# Substitutions in a nanobody against PR domain zinc finger protein 12

The target is the SET domain of human PR domain zinc finger protein 12.

Target sequence: AEVIIAQSSIPGEGLGIFSKTWIKAGTEMGPFTGRVIAPEHVDICKNNNLMWEVFNEDGTVRYFIDASQEDHRSWMTYIKCARNEQEQNLEVVQIGTSIFYKAIEMIPPDQELLVWYG

Starting nanobody, numbered sequentially like the target: QLQLVESGGGLVQAGGSLRLSCTASGFTYAMGWFRQGPGKEREFVASINRYGDLTYYADSVKGRFTISRDNAKNTLYLQMNSLKSEDTAVYYCAANSRWGPVNPSGEDYFAYWGKGTRVTVSS

Structure prediction before any mutation:
């Protein structure tokens, strides 16, 4: 999918990501890139504001993908969190050992991409 | 919507032990314990991921407190040993119900909170 960076539609949030084309429901965007961190190496005293758990099949944590550091940020780190479930058009999924954002509905051009976690 | 109910608080002598419980009314992903002492800001105590393979503790409680959970009962526990007067606080159960970016000690990571249970440690 082709996207552009523009001022987010969410007040005070800075830049967000908008579609340039129609995006079909179910489209997987990713993988989410970042530093791989072993579970025992997570530092709770640091700001971990963009870190995802990657799971083994039994539900235990395999490792973390951390994009909190600026040198590991990608275009996907600019995708904003929706303010509520009604605004979301992306969900987060794990596929294999990688994290993807998946469209939950058809997204028209010029629509902001918004993920929701609660 | 998700409700969290703490129990097990009370008065205990320094050096003693106490076990807190928290029952959730529905599915929980990560869970944790925070506490607020008299005149203090609420602070992180411990947290645990869904299956308990990862636990995190504030430095002030490491080696004395143990967090655990029983998912069949939707219940979170905090075993508190070797209690000190500075452990006196209202203890809050916290949880989230959705997978999202992790911040295991951050208040903003947890969307749902109980009303708290009071623990008083006397000398």
């Amino acid at each position: 999918a082709e996207v552009i960076i523009a001022q987010s539609s969410i007040p005070g949030e800075g830049l967000g990501i908008f579609s340039k084309t129609w995006i079909k429901a179910g489209t997987e965007m990713g993988p989410f890139t970042g530093r791989v961190i072993a579970p025992e190496h997570v530092d709770i005293c640091k700001n971990n504001n963009l870190m995802w758990e990657v799971f083994n099949e039994d539900g235990t944590v395999r490792y973390f993908i951390d994009a909190s550091q600026e040198d590991h940020r990608s275009w996907m780190t600019y995708i904003k969190c929706a303010r509520n479930e009604q605004e979301q058009n992306l969900e987060v999924v794990q596929i294999g050992t990688s994290i993807f954002y998946k469209a939950i509905e058809m997204i028209p051009p010029d629509q902001e991409l918004l993920v929701w976690y609660g | 919507q998700l409700q969290l109910v703490e129990s097990g608080g009370g008065l205990v002598q320094a050096g003693g032990s106490l076990r807190l419980s928290c029952t959730a009314s529905g599915f929980t992903y990560a869970m944790g314990w925070f506490r607020q002492g008299p005149g203090k800001e609420r602070e992180f105590v411990a947290s645990i991921n869904r299956y308990g393979d990862l636990t995190y503790y504030a430095d002030s409680v490491k080696g004395r407190f143990t967090i655990s959970r029983d998912n069949a009962k939707n219940t979170l526990y905090l075993q508190m040993n070797s209690l000190k007067s500075e452990d006196t606080a209202v203890y809050y159960c916290a949880a989230n119900s959705r997978w999202g970016p992790v911040n295991p000690s951050g208040e903003d990571y947890f969307a749902y909170w109980g009303k708290g249970t009071r623990v008083t440690v006397s000398s």

All structures and changes in binding described here are computed predictions, not measurements.

## The strand beside target residues 59 to 61

Binder Asp53 rests on target Thr60 and hydrogen-bonds to the Val61 backbone, while binder Leu54 lies against target Pro39, Val61 and Phe64. How does D53T+L54I change binding?

It severely erodes predicted binding, so the starting nanobody remains the reference, the design to beat. No reliable complex emerges. Both new side chains branch close to the backbone and may fit poorly here, though either could be responsible.

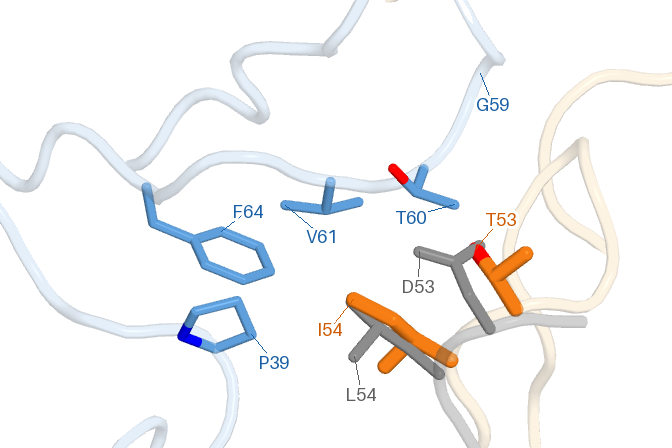
D53T+L54I near target Pro39, Thr60, Val61 and Phe64, with old side chains gray, new ones orange and target residues blue. These views use one predicted model apiece and draw its polar contacts as dashes; only those that persist from model to model count as bonds in the text.

Binder Tyr51 leans on target Gly59, and binder Trp99 sits among target Trp52, Phe55, Val92, Val93, Gln94 and Ile99. What is the net effect of Y51G+W99L?

A net gain is predicted, and this candidate becomes the reference. Gly51 forms a backbone hydrogen bond with target Gly59, and binder Arg50 settles against target Phe55 and Gly59. Leu99 occupies the same largely hydrophobic patch, without reaching Trp52 or Ile99. Removing the tyrosine may let the backbones approach, or leucine may fit more easily.

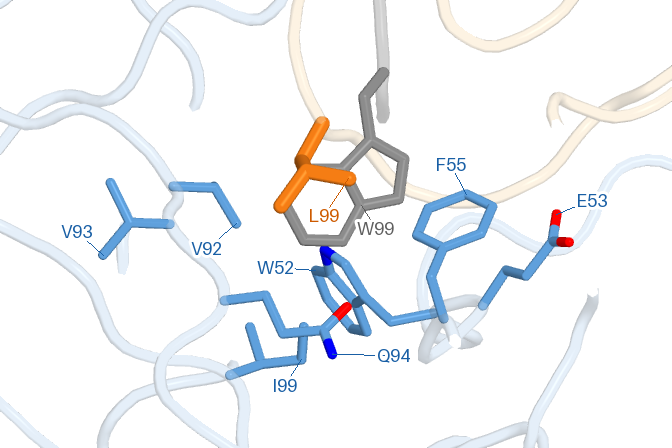
W99L among target Trp52, Phe55, Val92, Val93, Gln94 and Ile99.

## The long loop at target Trp52 and Tyr117

Binder Pro101 touches target Asn49, Trp52 and Tyr117. Binder Val102 pairs its backbone with target Met51 and also contacts Ile44, Glu53 and Phe64. Does P101W+V102I affect binding?

It seems to: modelled binding weakens sharply, and the reference stays. Trp101 reaches more target residues, including Phe32, and hydrogen-bonds to Tyr117, but Ile102 loses Ile44 and Glu53, and binder Arg98 loses its bond to target Gln88. The added bulk may displace the loop, so extra contacts need not mean a better fit.

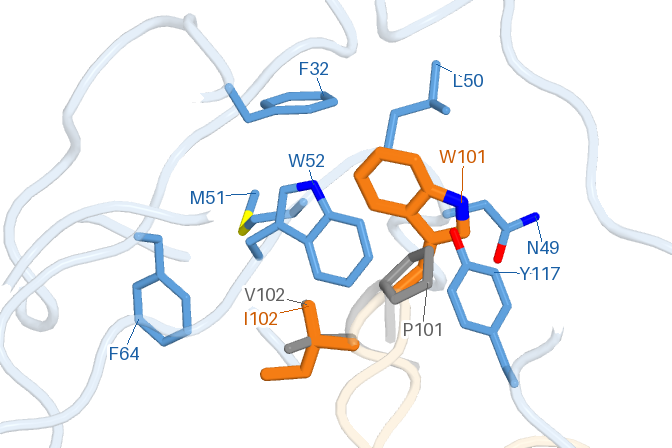
P101W+V102I with target Phe32, Met51, Trp52, Phe64 and Tyr117.

Binder Arg98 forms a salt bridge with target Glu85 and a hydrogen bond with Gln88, while binder Pro101 lies against target Trp52 and Tyr117. Is binding up, down or flat after R98L+P101N?

Far down in the prediction, with no dependable placement of the binder, so neither substitution is kept. Losing the positive charge, the rigid proline ring or both could explain this.

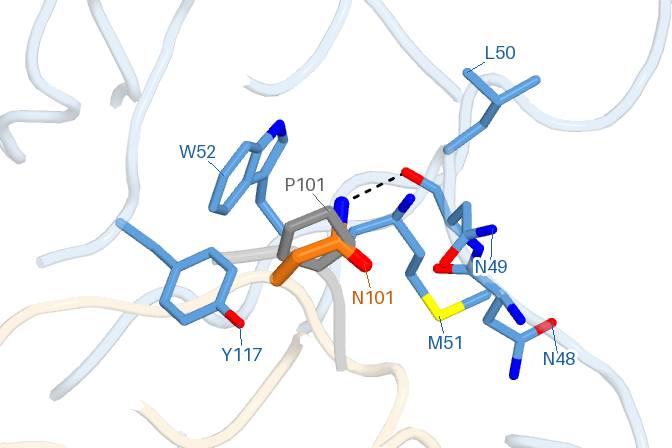
P101N beside target Asn49, Trp52 and Tyr117.

Binder Gly100 only grazes target Trp52 and Tyr117. What does G100R do to binding?

It boosts predicted binding and joins the reference. Arg100 lies against target Tyr117, binder Arg98 gains a hydrogen bond to the target's Trp116 backbone, and binder Leu99 reaches target Trp52, although binder Asn49 loses its bond to target Glu53. Arginine's long chain and flat, charged tip suit an aromatic neighbor, and probably cover surface that glycine leaves bare.

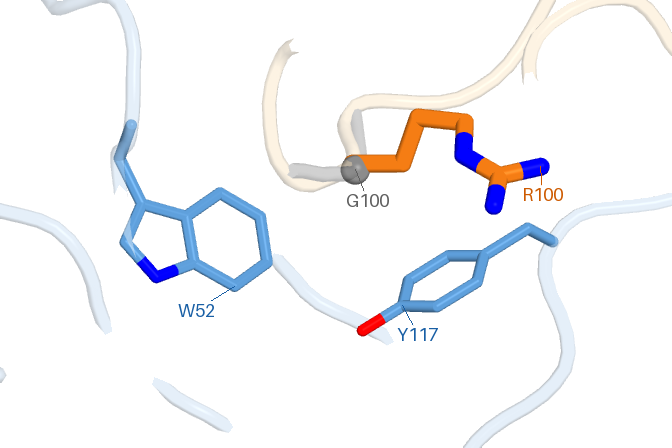
G100R next to target Trp52 and Tyr117.

Binder Asn96 has no lasting target contact, and binder Arg98 now engages target Trp116 and Tyr117. What is the net result of N96P+R98K?

A large computed loss leaves the reference unchanged. The complex is too uncertain for its contacts to be read. Proline restricts the backbone and removes a hydrogen-bond donor, so it might distort the base of the loop.

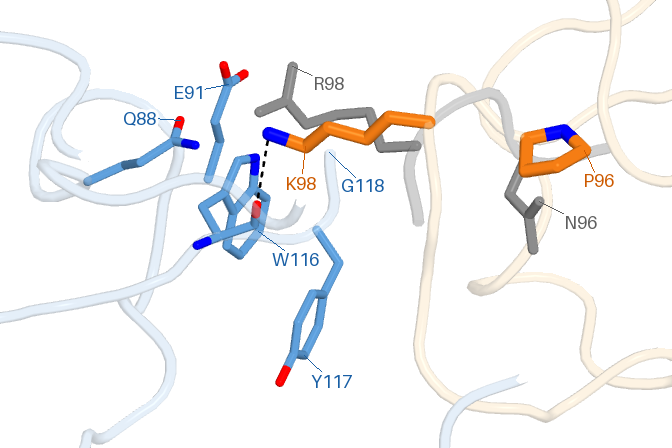
N96P+R98K with target Gln88, Glu91, Trp116 and Tyr117.

Does R98K alone, replacing the binder arginine that meets target Trp116 and Tyr117, affect binding?

It doesn't appear to in the model, and the reference keeps arginine. Lys98 preserves both the bond to the Trp116 backbone and the contact with Tyr117. This points to proline as the likely problem in the previous candidate.

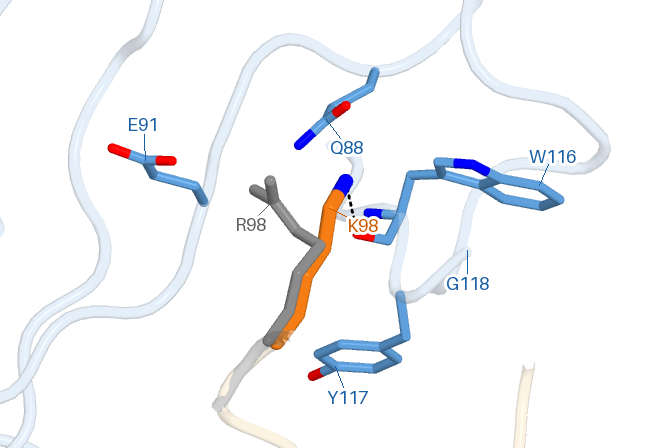
R98K near target Trp116, Tyr117 and Gly118.

## The loop's return past target Met51

Binder Gly106 makes no consistent contact with the target. Up, down or flat: where does G106A leave binding?

Flat, by prediction, and the substitution is not retained. Ala106 also stays clear of the target, which probably explains why its methyl group matters little. A new hydrogen bond from the binder's Val102 backbone to target Asn47 brings no evident benefit.

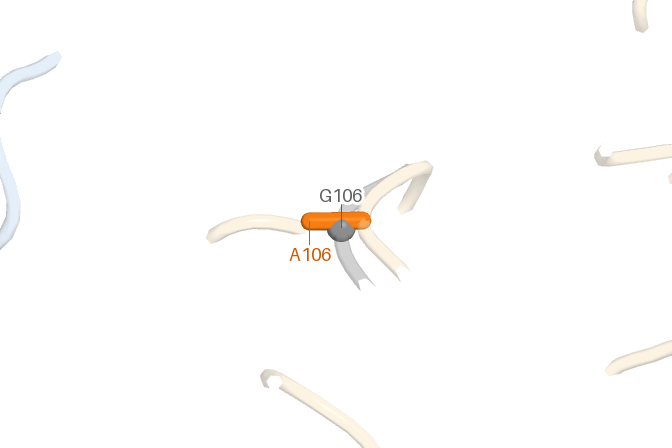
G106A, with no target residue close enough to draw.

Binder Arg100 covers target Tyr117, and binder Val102 nestles among target Ile44, Met51, Glu53 and Phe64. How does R100G+V102I alter binding?

It erodes expected binding, and the reference holds. Gly100 hardly reaches Tyr117, and Ile102 keeps the backbone bond to Met51 but loses Glu53 and Phe64. Undoing the helpful G100R could be enough to explain the decline, leaving isoleucine's share unclear.

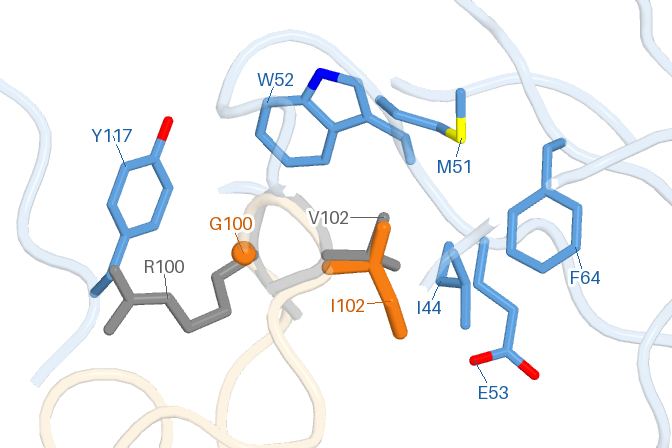
R100G+V102I with target Ile44, Met51, Glu53, Phe64 and Tyr117.

## Across the strand and the long loop

Binder Asp53 holds target Thr60 and the Val61 backbone, while binder Val102 sits by target Met51 and Phe64. On balance, what comes of D53N+V102I?

A net loss is predicted, so the pair is dropped. Asn53 lacks the hydrogen bond, binder Gly51 loses its bond to target Gly59, and Ile102 leaves target Ile44 and Phe64. Aspartate may help hold this strand in place, but the two effects cannot be separated.

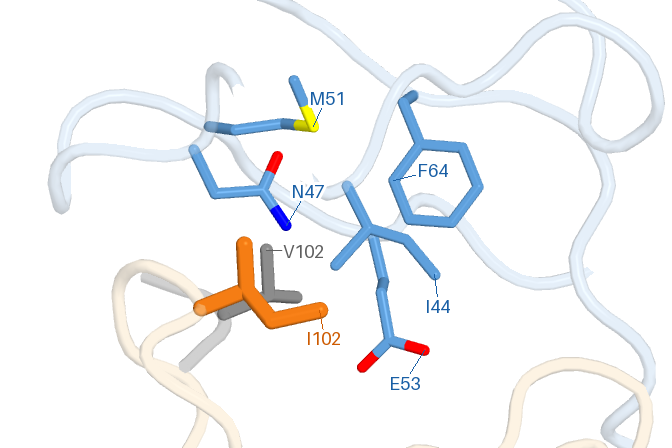
V102I among target Ile44, Asn47, Met51, Glu53 and Phe64.

Binder Gly51 pairs with the backbone of target Gly59, and binder Arg100 rests on target Tyr117. Does G51H+R100M make a difference?

It seems to: computed binding is much weaker, no trustworthy arrangement is found, and the reference stands. Histidine may disturb the backbone pairing, and methionine lacks arginine's charge. Yet the starting nanobody manages with Tyr51 and Gly100, so neither idea fully explains a fall this large.

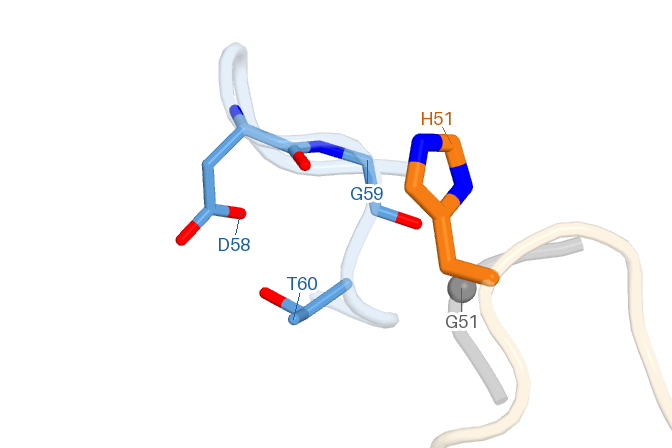
G51H beside target Asp58, Gly59 and Thr60.

Binder Arg98 bonds to the target's Trp116 backbone and touches Tyr117, while binder Asn103 meets target Asn47. Does binding rise, fall or hold after R98E+N103G?

It is predicted to fall steeply, and neither substitution carries forward. Glu98 loses the hydrogen bond and merely brushes Tyr117, and Gly103 only skims target Ile44 and Asn47. Glutamate cannot donate to a backbone carbonyl and may be repelled by nearby target Glu91, while glycine may loosen the loop.

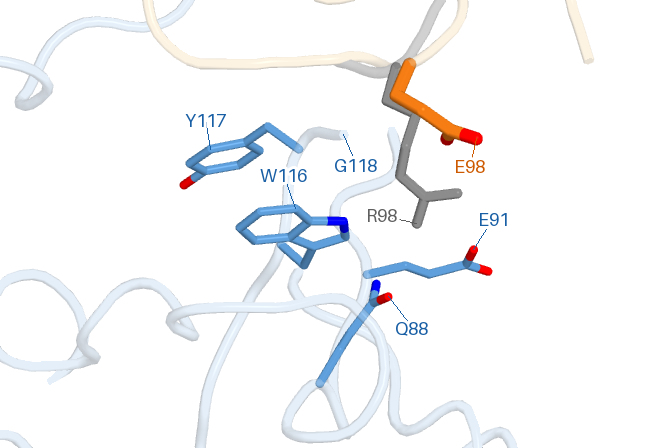
R98E near target Gln88, Glu91, Trp116 and Tyr117.

Binder Asn49 lightly touches target Glu53, Gly59 and Val61, and binder Arg98 still engages target Trp116 and Tyr117. How does binding respond to N49S+R98K?

Predicted binding gets a slight boost, making this candidate the reference. Ser49 only brushes Glu53 and Val61, and Lys98 touches Tyr117 without the Trp116 bond. Because R98K alone is neutral, the smaller serine or the combination probably helps, but the contacts do not show how.

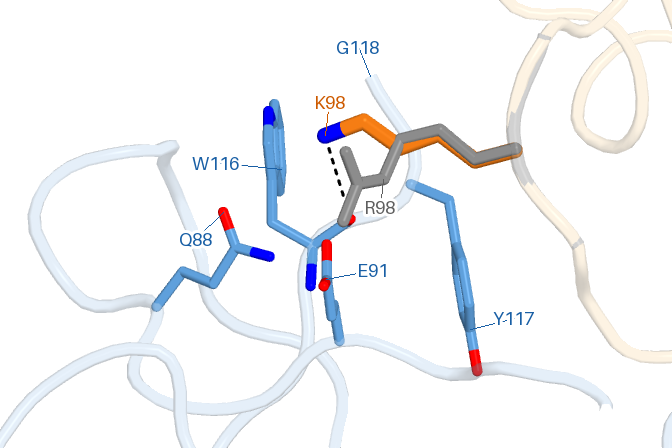
R98K with target Gln88, Trp116 and Tyr117.

## The long loop and its base

Binder Arg100 continues to lie on target Tyr117. What is the overall effect of R100V?

A slight net loss is expected, so arginine stays. Val100 still touches Tyr117, but binder Lys98 loses that ring and binder Ala111 loses target Gly118, while binder Tyr109 gains a hydrogen bond to target Glu53. Valine seems to supply some of the packing while supporting the neighboring contacts less well.

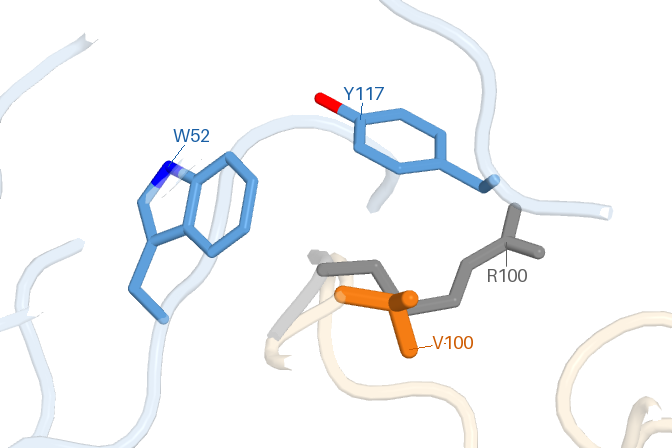
R100V beside target Trp52 and Tyr117.

Neither Asn96 nor Phe110 of the binder touches the target steadily. Does N96I+F110Y influence binding?

Apparently not: the prediction is about the same, and the reference is retained. Neither new residue gains a lasting contact. Elsewhere, binder Tyr56 and Ser105 reach target Cys45, while binder Arg50 and Pro101 lose target Gly59 and Asn49, respectively. Position 96 thus seems to tolerate change, suggesting that the earlier trouble comes from proline's backbone constraint.

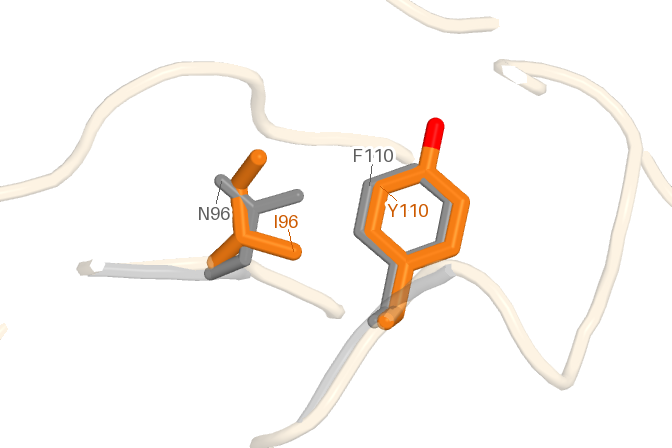
N96I+F110Y, with no target residue near enough to show.

## The interface as a whole

The best design carries N49S+Y51G+R98K+W99L+G100R. It is predicted to bind far better than the starting nanobody, and its interface is modelled with confidence.

Final sequence: QLQLVESGGGLVQAGGSLRLSCTASGFTYAMGWFRQGPGKEREFVASISRGGDLTYYADSVKGRFTISRDNAKNTLYLQMNSLKSEDTAVYYCAANSKLRPVNPSGEDYFAYWGKGTRVTVSS

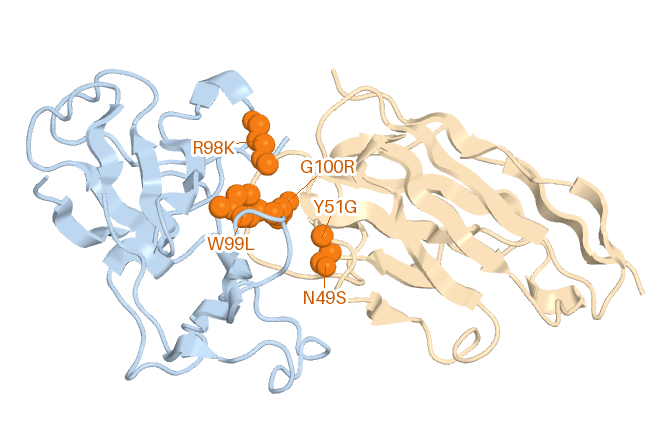
The final complex, with the target pale blue, the binder pale orange and side chains that differ from the start as orange spheres.

The predictions favor a binder anchored by backbone pairing, from its Gly51 to target Gly59 and from its Val102 to target Met51. Near the first anchor, they favor keeping binder Asp53 against the target's Val61 backbone and binder Leu54 on target Pro39, Val61 and Phe64, perhaps with a small serine at binder position 49.

In the binder's long loop, they favor arginine or lysine at 98, a hydrophobic residue such as leucine at 99 for the patch around target Phe55 and Val92, and arginine at 100 against target Tyr117. Only that last gain is isolated by a single substitution. Compact Pro101 and Val102 complete the binder's fit around target Trp52 and Met51.

The predictions disfavor proline at binder position 96 and glycine or, mildly, valine at 100. On the less certain evidence of paired substitutions, they also argue against histidine at 51, replacing Asp53 or Leu54, removing the positive charge at 98, and adding bulk at 101 and 102.